The target is methionine–tRNA ligase from Gammaproteobacteria, possibly a single domain of it: MRIIVMSNKITIDDFLKIDLRIGKIIGAKAVEDSRKMIELKVDIGEETRTVFAGIKKSYQPESLVDKLVVVITNLEPREMKFGTSDGMILAAQDEEVVILQPEKNIKPGSKIS

The starting binder is an antibody Fv: VH: QVQLQESGPGLVAPSQSLSITCTVSGFSLTSYAVNWVRQPPGKGLEWLGMIELYGDAYYNSALKSRLSISKDNSKSQVFLKMNSLHTDDTARYYCARSVNNALGYWGQGTTLTVSS VL: DIVLTQSPASLSASVGETVTITCRASGNIPFDLAWYQQKQGKSPQLLVYYANRLADGVPSRFSGSGSGTQYSLKINSLQPEDFGSYYCQHKDYGSATFGGGTKLEIK

The predicted pose of the binder on its target:
Amino acid sequence: MRIIVMSNKITIDDFLKIDLRIGKIIGAKAVEDSRKMIELKVDIGEETRTVFAGIKKSYQPESLVDKLVVVITNLEPREMKFGTSDGMILAAQDEEVVILQPEKNIKPGSKIS
Amino acid sequence: QVQLQESGPGLVAPSQSLSITCTVSGFSLTSYAVNWVRQPPGKGLEWLGMIELYGDAYYNSALKSRLSISKDNSKSQVFLKMNSLHTDDTARYYCARSVNNALGYWGQGTTLTVSS
Amino acid sequence: DIVLTQSPASLSASVGETVTITCRASGNIPFDLAWYQQKQGKSPQLLVYYANRLADGVPSRFSGSGSGTQYSLKINSLQPEDFGSYYCQHKDYGSATFGGGTKLEIK
């Protein structure tokens, strides 16, 4: 008898639930009442999103404009004191927070798989 | 308060060209794409195309040779042009705004009749 | 190009019944599917996006489900105001297609 033990692995169907796209940051400003957050305006192809990202310790808002980023576009919106965040940009972290970018130039809204 | 409103000629002769205007309010054309959809009487919905934030247009491949979509961001207007009209192009024409990989806001539509 | 096959083409049901409408895609469209309701003489209205998320103001008796190539819209406890046509749609960047529609009539 084979017993299927609980696993930390996900299925391909679980992964395919996530809509990842290339975004372009078209606006950025620091959130005064937050040590961590920058408010981003992100072009995800057919619409512009407001996304709050905890990258303030590693980035000046001015340096972010025009950068391409990886965006999760189908998260449920999150309500915060300073506004609603509709999406998430991907970053990696060790001592610094580092945003993920495409290796080559590509259109905002391009799907990632 | 997002609104879209179509306006067009109502009646056009075969072989002529159609020009329909979508006037939008409550959002910027630099922030959201606008789509065109038509519905022949008693029939289903057919996507015609869209224009994205930077003014690039995309079209239903079956109709691409006859369609042109453009916009004027400062006037909050999107334009649909269709050439070489047939009686089969008789339909209600809608504009609709993209959101969440869907069409979240629709105009009321305008009827085009193609008849001699 | 993705083709959506919607079934049934028409459906009659009584108030209080549960109905299910299906949409089959010609290729894998992982959760990129929306549902619309269109009442006679009115514009379509978005019901469901991302396969299973209700648009604002849509009653919880509506639900979407499915994955891959098979998707469904379910209406529990059918109400008189649910009459009309229903369309599925697949939309990707710069392209979209609708199913053929389902006309829901009350018995």
């Amino acid at each position: 008898m084979r017993i299927i033990v609980m696993s930390n692995k996900i299925t391909i169907d679980d992964f395919l639930k996530i809509d990842l796209r290339i975004g372009k940051i078209i606006g950025a400003k620091a959130v005064e009442d937050s040590r961590k957050m920058i408010e981003l305006k992100v072009d995800i192809g057919e619409e512009t999103r407001t996304v709050f990202a905890g990258i303030k310790k590693s980035y000046q808002p001015e340096s972010l404009v025009d950068k391409l980023v990886v965006v999760i576009t189908n998260l449920e919106p999150r309500e915060m004191k300073f506004g609603t965040s509709d999406g998430m940009i991907l970053a990696a972290q060790d001592e610094e927070v580092v945003i993920l970018q495409p290796e080559k130039n590509i259109k905002p809204g391009s799907k990632i798989s | 308060q997002v609104q879209l409103q179509e306006s067009g000629p109502g009646l056009v002769a075969p072989s002529q060209s159609l020009s329909i205007t979508c006037t939008v309010s409550g959002f910027s054309l630099t922030s959201y794409a606008v789509n065109w959809v038509r519905q022949p009487p008693g029939k289903g919905l057919e996507w015609l195309g869209m224009i994205e934030l930077y003014g690039d247009a995309y079209y239903n491949s079956a109709l691409k040779s006859r369609l042109s979509i453009s916009k004027d961001n400062s006037k909050s207007q999107v334009f649909l042009k269709m050439n070489s009209l047939h009686t089969d192009d008789t339909a209600r024409y809608y504009c609709a705004r993209s959101v969440n990989n869907a069409l979240g806001y629709w105009g009321q539509g305008t009827t085009l009749t193609v008849s001699s | 190009d993705i083709v959506l096959t919607q079934s049934p083409a028409s459906l009659s049901a009584s108030v209080g019944e549960t109905v299910t409408i299906t949409c089959r895609a010609s290729g894998n469209i992982p959760f990129d599917l929306a549902w619309y309701q269109q009442k006679q003489g009115k514009s379509p209205q978005l019901l469901v996006y991302y396969a299973n998320r209700l648009a604002d103001g849509v009653p919880s008796r509506f639900s979407g489900s499915g994955s891959g190539t098979q998707y469904s819209l379910k209406i529990n406890s059918l109400q008189p105001e649910d009459f009309g046509s229903y369309y599925c749609q697949h939309k990707d960047y710069g392209s979209a297609t609708f199913g053929g529609g389902t006309k829901l009539e009350i018995k």

The site centres on the loop residues Gly45, Glu46 and Glu47, flanked by Asp43, Thr48 and Arg49 in strands. It also takes in helical Asp13, Leu16 and Lys17, strand residues Asp19 and Arg21, and loops carrying Thr73, Asn74 and Lys107 to Lys111. Target residues have no prefix, while H: and L: mark the binder's heavy and light chains, each numbered sequentially.

At the start, H:Ser31 and H:Ala33 form backbone-to-backbone hydrogen bonds with Thr48 and Glu46, respectively, and the light chain reaches from Glu46 across to the helix. Every effect on binding described here is judged from computed structures and the scoring of their interfaces, without measurement. Each mutant is built from and compared with the working design, the best so far.

## Mutant 1: H:Tyr32

Replacing H:tyrosine 32 with methionine, in CDR-H1, leaves the score essentially level. Both side chains lie against Glu47, which suggests that a flexible nonpolar chain can supply this contact about as well as an aromatic ring. The working design keeps tyrosine.

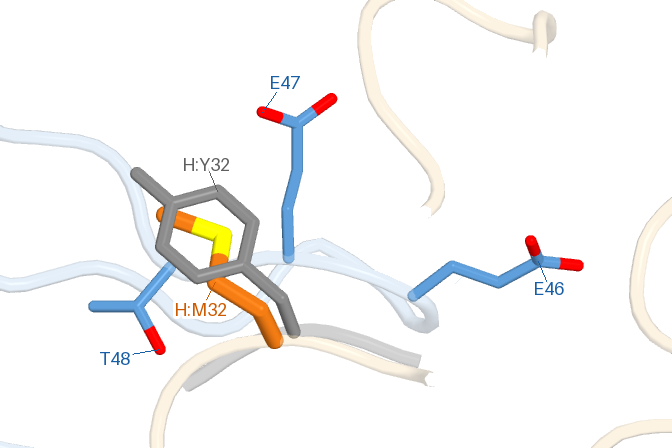
H:tyrosine 32 (old side chain, gray) to methionine (new, orange), with target Glu46, Glu47 and Thr48 in blue. Dashes in these pictures mark polar contacts in a single prediction; some don't hold up in repeat predictions, and the text doesn't count them.

## Mutant 2: L:Tyr50

L:tyrosine 50 to serine, in CDR-L2, gives a predicted loss and is dropped. Tyrosine rests against Asn74, whereas the much shorter serine makes no lasting contact. L:Asp32 gains a salt bridge to Arg21, but this apparently cannot make up for the surface the ring covered.

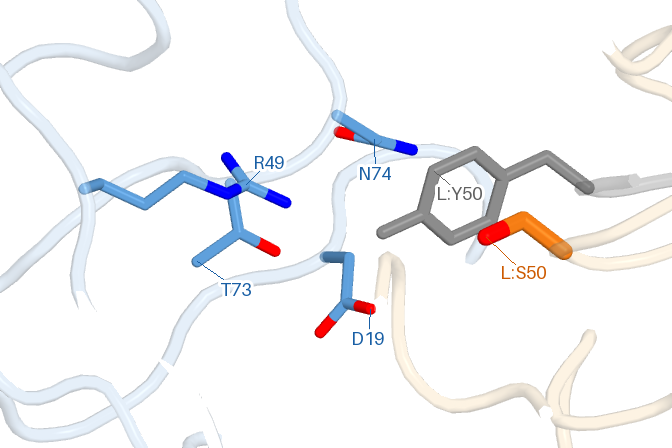
L:tyrosine 50 to serine, with Asp19, Arg49, Thr73 and Asn74.

## Mutant 3: H:Leu53 and L:Tyr93

With H:leucine 53 to lysine in CDR-H2 and L:tyrosine 93 to methionine in CDR-L3, the mutant is inferior by the score. Lysine gains a salt bridge to Asp43 and a hydrogen bond to the Gly45 backbone, but gives up leucine's packing against Glu46. Methionine preserves the contacts with Gly45 and Glu46, while neighbouring L:Gly94 loses its backbone hydrogen bond to Glu46. A looser hold on that glutamate may outweigh the new bonds, though neither replacement can be blamed alone. Both are discarded.

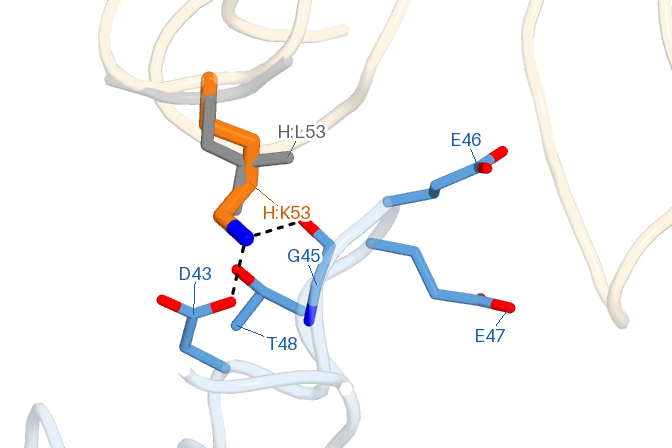
H:leucine 53 to lysine, with Asp43 and Gly45 to Thr48.

## Mutant 4: L:Lys91

A large predicted loss follows from L:lysine 91 to histidine, in CDR-L3. Lysine forms a salt bridge with Glu46, and with histidine the Fv can no longer be placed reliably on the target. Histidine is shorter and mostly uncharged at neutral pH, so the likely cause is removal of an anchoring charge pair. Lysine stays.

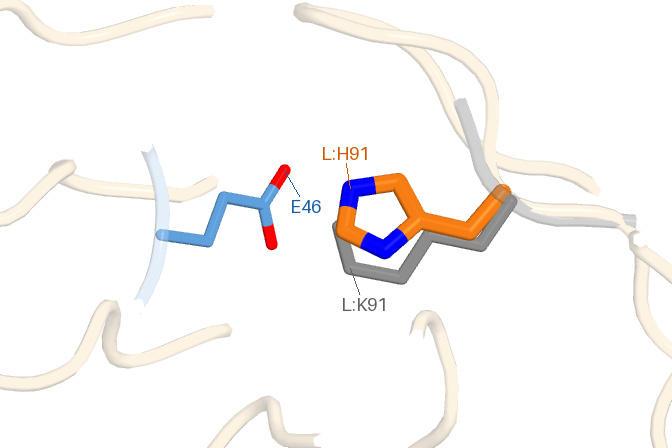
L:lysine 91 to histidine beside Glu46, with the mutant overlaid on the working design's pose.

## Mutant 5: H:Val99 and L:Phe31

H:valine 99 to tyrosine in CDR-H3, together with L:phenylalanine 31 to tyrosine in CDR-L1, brings a predicted gain. H:Tyr99 only grazes Glu47, as valine does. L:Tyr31 keeps the ring against Leu16 and Lys17 and adds a hydrogen bond to Asp13, while L:Asp92 loses its salt bridge to Arg21. The added hydroxyl at the helix is a plausible explanation, but the replacements are not tested separately. Both enter the working design.

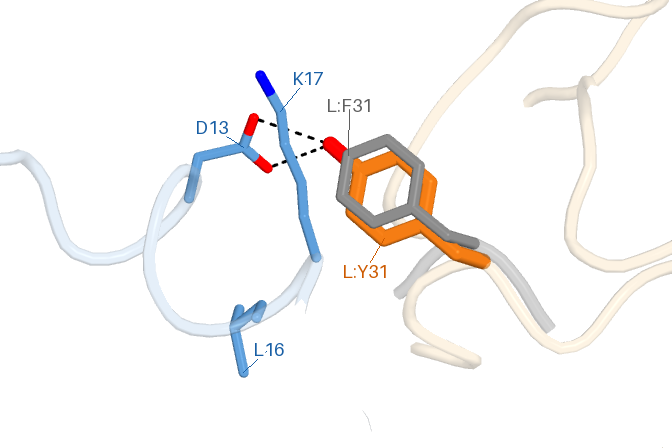
L:phenylalanine 31 to tyrosine, with Asp13, Leu16 and Lys17.

## Mutant 6: H:Asn101 and L:Lys91

Combining H:asparagine 101 to lysine, in CDR-H3, with L:lysine 91 to arginine proves inferior by the score. Arginine retains the Glu46 salt bridge, although H:Ser98 stops packing against that residue. Where asparagine only brushes the target, H:Lys101 presses on Arg21 and brings its positive charge near both Arg21 and Lys111. Repulsion there, or the bulkier arginine beside Glu46, could be responsible. Neither is kept.

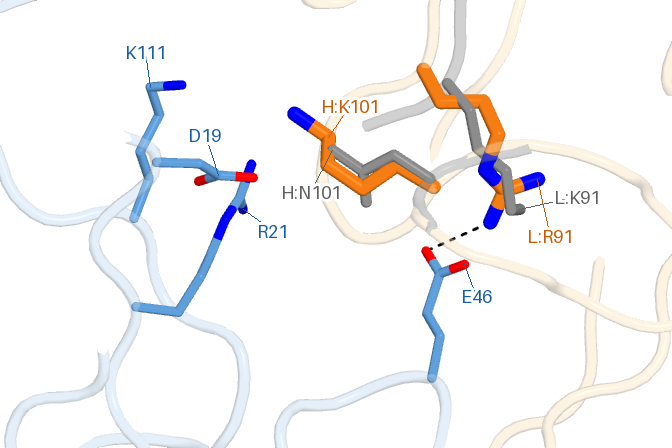
H:asparagine 101 to lysine and L:lysine 91 to arginine, with Asp19, Arg21, Glu46 and Lys111.

## Mutant 7: L:Tyr50

The score is about unchanged by L:tyrosine 50 to histidine. Histidine keeps a ring against Asn74, touches Asp19, and hydrogen bonds to Asn74 and the Lys17 backbone. Nearby, the L:Pro30 backbone bonds to Lys111 and L:Asp32 pairs with Arg21. The contacts do not explain why these additions yield no advantage, though polar groups must shed water to make such bonds. Tyrosine remains.

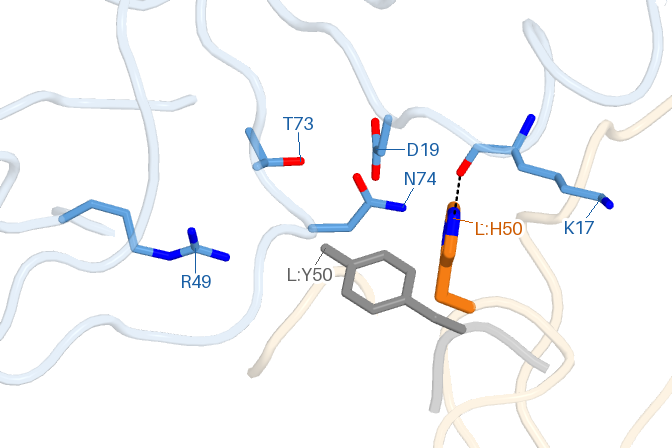
L:tyrosine 50 to histidine, with Lys17, Asp19 and Asn74.

## Mutant 8: H:Glu52

H:glutamate 52 to arginine, in CDR-H2, is superior by the score and joins the working design. Glutamate scarcely reaches Gly45, whereas arginine lies against it and hydrogen bonds to the Pro108 backbone. Packing also appears between L:Tyr31 and Asp13, L:Tyr50 and Asp19, and L:Tyr93 and Ser110, although H:Tyr54 lets go of Asp43. Here a single replacement earns the credit, probably because a long, positive hydrogen bond donor suits the acidic surroundings and can span two target loops.

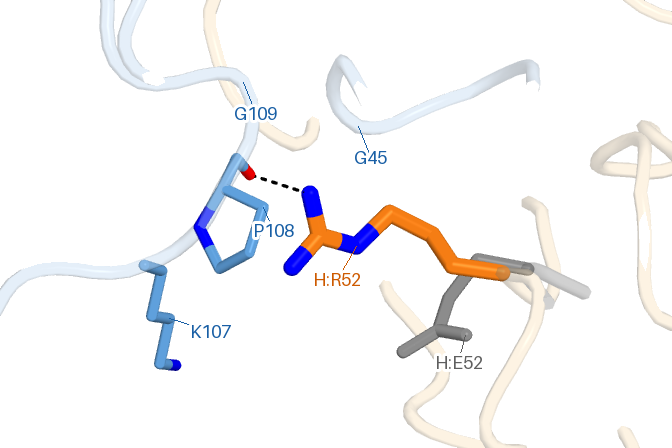
H:glutamate 52 to arginine, with Gly45, Lys107, Pro108 and Gly109.

## Mutant 9: L:Tyr31 and L:Tyr93

Changing L:tyrosine 31 to tryptophan and L:tyrosine 93 to threonine causes a large predicted loss. In the working design, L:Tyr31 holds the helix and L:Tyr93 now lies along Lys107, Gly109 and Ser110. In the mutant, tryptophan meets Gly27 and threonine skims Thr50 and Asp86, implying a different placement on the target. Too much bulk at one position or too little at the other may dislodge the Fv. Both tyrosines stay.

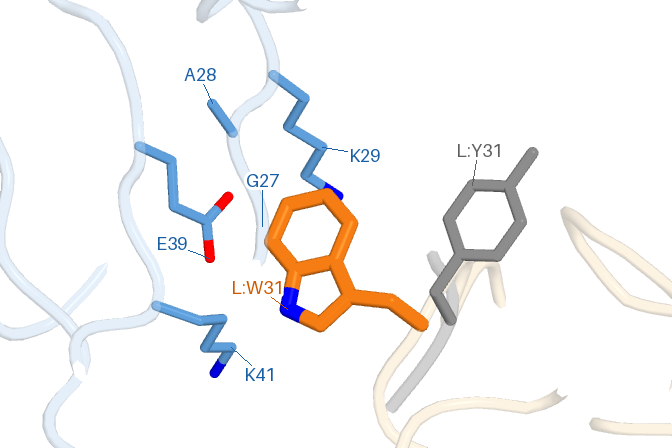
L:tyrosine 31 to tryptophan near Gly27, Ala28 and Lys29, with the working design overlaid on the mutant's pose.

## Mutant 10: H:Ala33 and H:Leu53

H:alanine 33 to asparagine, in CDR-H1, plus H:leucine 53 to tyrosine is far inferior by the score and is rejected. Alanine fits against Glu46 and bonds to its backbone, while leucine covers Asp43, Glu46 and Glu47. The mutant yields no trustworthy complex to inspect. Both new side chains are larger, so crowding is a reasonable guess.

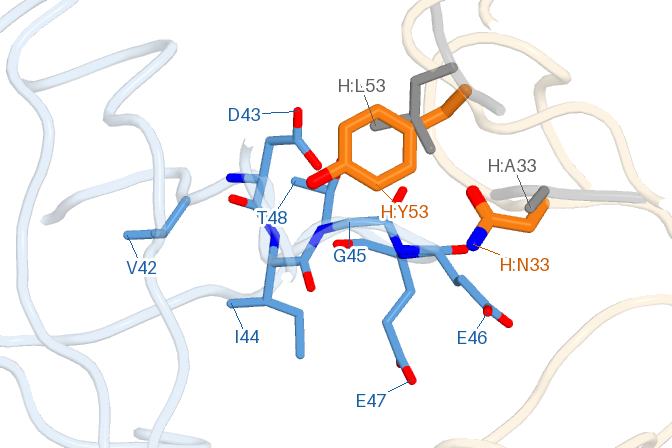
H:alanine 33 to asparagine and H:leucine 53 to tyrosine, overlaid on the working design's pose beside Val42 to Thr48.

## Mutant 11: L:Tyr31

For L:tyrosine 31 to glycine, the result is a predicted loss. With no side chain, glycine gives up the Asp13 hydrogen bond and the packing against Asp13, Leu16 and Lys17. L:Tyr50 also parts from Asp19, and L:Tyr93 from Lys107, so the ring may help seat the neighbouring loops. Tyrosine is retained.

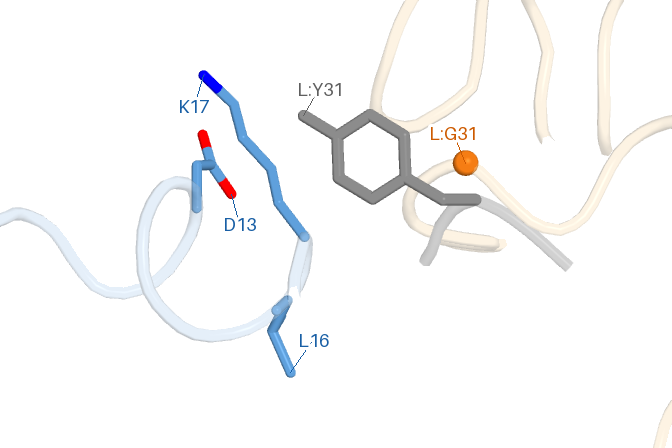
L:tyrosine 31 to glycine, with Asp13, Leu16 and Lys17.

## Mutant 12: H:Tyr54 and H:Tyr99

Together, H:tyrosine 54 to aspartate in CDR-H2 and H:tyrosine 99 to phenylalanine produce a predicted gain, and both are carried forward. H:Tyr54 by now only brushes Ile26 and Asp43, and aspartate makes no persistent contact. H:Phe99 remains at the fringe of Glu47. The clearest change is at H:Arg52, which gains a salt bridge to Asp43 and a hydrogen bond to the Gly45 backbone. The benefit therefore seems indirect, perhaps from giving arginine room, but it cannot be assigned to either replacement.

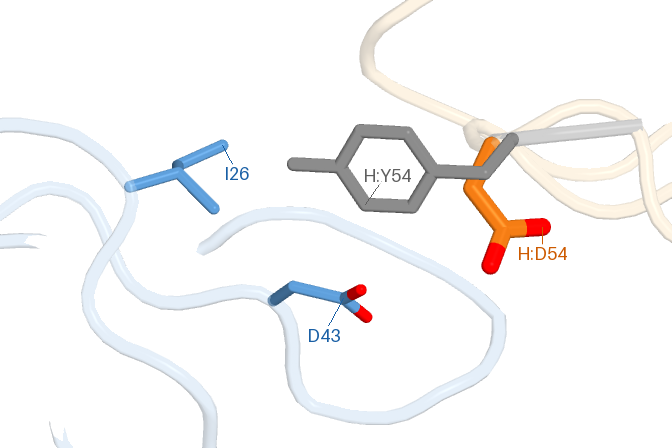
H:tyrosine 54 to aspartate, with Ile26 and Asp43.

## Mutant 13: H:Arg52 and L:Tyr31

Returning H:arginine 52 to glutamate and L:tyrosine 31 to phenylalanine makes the design far inferior by the score. Glutamate forfeits arginine's bonds and puts a negative charge near Asp43. Phenylalanine still touches Leu16 and Lys17 but loses Asp13. The pose shifts, and hydrogen bonds from H:Ser31 to Thr48 and L:Tyr93 to Pro108 are lost. Repulsion and missing bonds probably both contribute, and neither reversal is adopted.

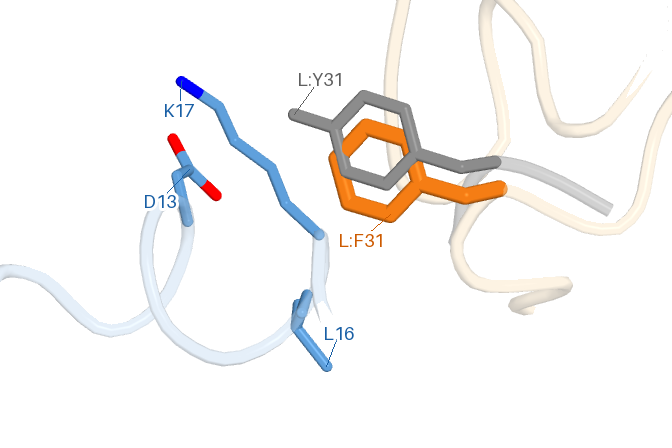
L:tyrosine 31 to phenylalanine, with Asp13, Leu16 and Lys17.

## Mutant 14: H:Ala33 and H:Leu53

H:alanine 33 to lysine with H:leucine 53 to asparagine gives a large predicted loss and is set aside. Alanine's close fit at Glu46 and leucine's packing against Asp43 and Glu47 give way to a complex too uncertain to interpret. Lysine might seem a natural partner for glutamate, but there may be no room where two backbones meet. As in mutant 10, removing leucine could also be the cause.

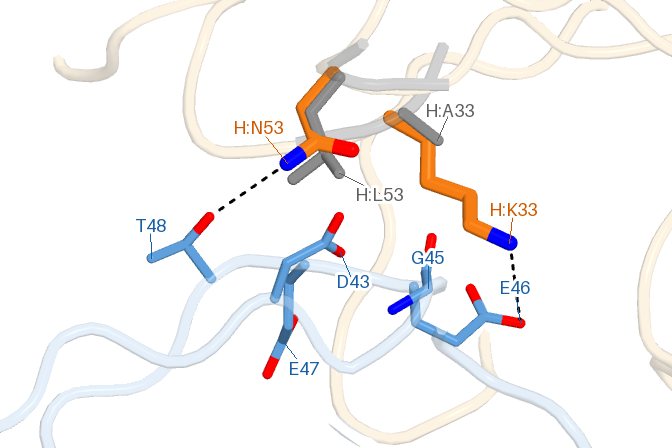
H:alanine 33 to lysine and H:leucine 53 to asparagine, with Asp43 and Gly45 to Thr48.

## Mutant 15: L:Asp32

Lengthening L:aspartate 32 to glutamate, in CDR-L1, is roughly neutral by the score. Either acid forms salt bridges with Arg21 and Lys111 while sitting near the like-charged Asp19. The extra methylene seems to leave that balance intact, and the working design keeps aspartate.

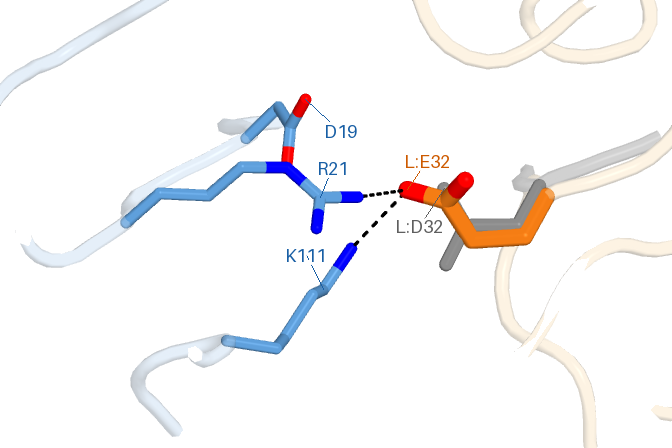
L:aspartate 32 to glutamate, with Asp19, Arg21 and Lys111.

## Mutant 16: H:Tyr32 and L:Lys91

Pairing H:tyrosine 32 to glycine with L:lysine 91 to glutamine leads to a large predicted loss. Glycine abandons the packing against Glu47, and neutral glutamine cannot form the Glu46 salt bridge. H:Arg52 switches from Asp43 to Glu46 and H:Leu53 gains a backbone bond to Gly45, but H:Ser31 loses a bond to Thr48 and L:Asp32 its bridge to Arg21. Mutant 4 makes the missing lysine a likely contributor, though glycine may also loosen CDR-H1. Neither replacement is kept.

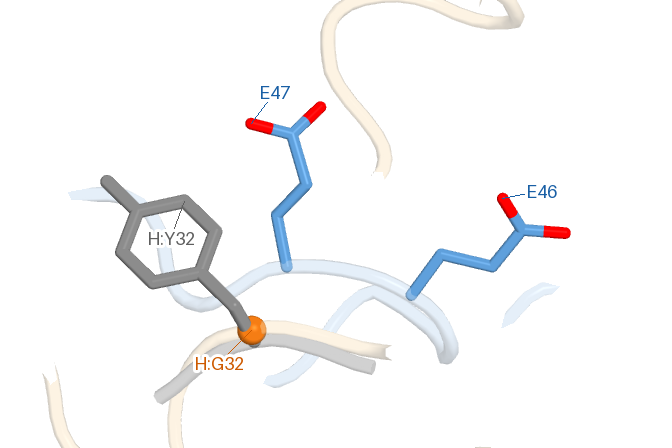
H:tyrosine 32 to glycine, with Glu46 and Glu47.

## The resulting design

The overall best is mutant 12, far superior to the start by the score and with a confidently predicted interface: VH: QVQLQESGPGLVAPSQSLSITCTVSGFSLTSYAVNWVRQPPGKGLEWLGMIRLDGDAYYNSALKSRLSISKDNSKSQVFLKMNSLHTDDTARYYCARSFNNALGYWGQGTTLTVSS VL: DIVLTQSPASLSASVGETVTITCRASGNIPYDLAWYQQKQGKSPQLLVYYANRLADGVPSRFSGSGSGTQYSLKINSLQPEDFGSYYCQHKDYGSATFGGGTKLEIK

It differs from the starting Fv in carrying H:Arg52, H:Asp54, H:Phe99 and L:Tyr31.

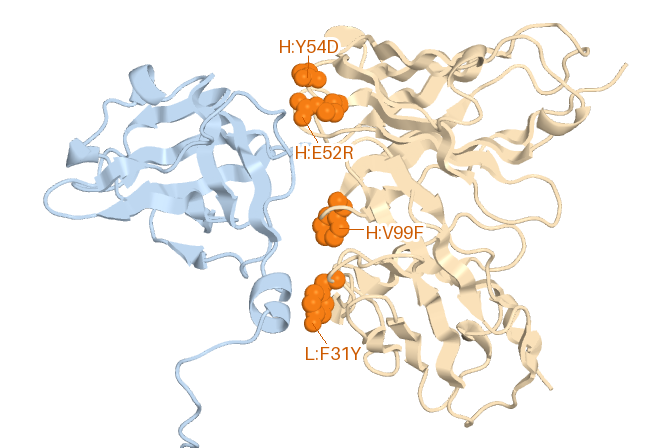
The whole complex, with the target pale blue, the binder pale orange and side chains that differ from the start as orange spheres.

The predictions favor a binder that encloses Glu46, with a positive charge at L:91, a hydrogen bond from H:Ser98, and backbone pairing from H:Ser31 and H:Ala33 along that stretch. Arginine at H:52 extends this hold to Asp43 and the Gly45 and Pro108 backbones. In the light chain they favor tyrosine at L:31 against the helix and a ring at L:50 against Asn74, with L:Tyr93 along the Lys107 loop. Either acid serves at L:32, facing Arg21 and Lys111, and either tyrosine or methionine at H:32.

They argue against removing the charge at L:91, cutting away the rings at L:31 or L:50, and placing an acid at H:52. On the less direct evidence of paired replacements, they also favor keeping H:33 small and H:53 a leucine, and avoiding a positive charge at H:101 beside Arg21 and Lys111.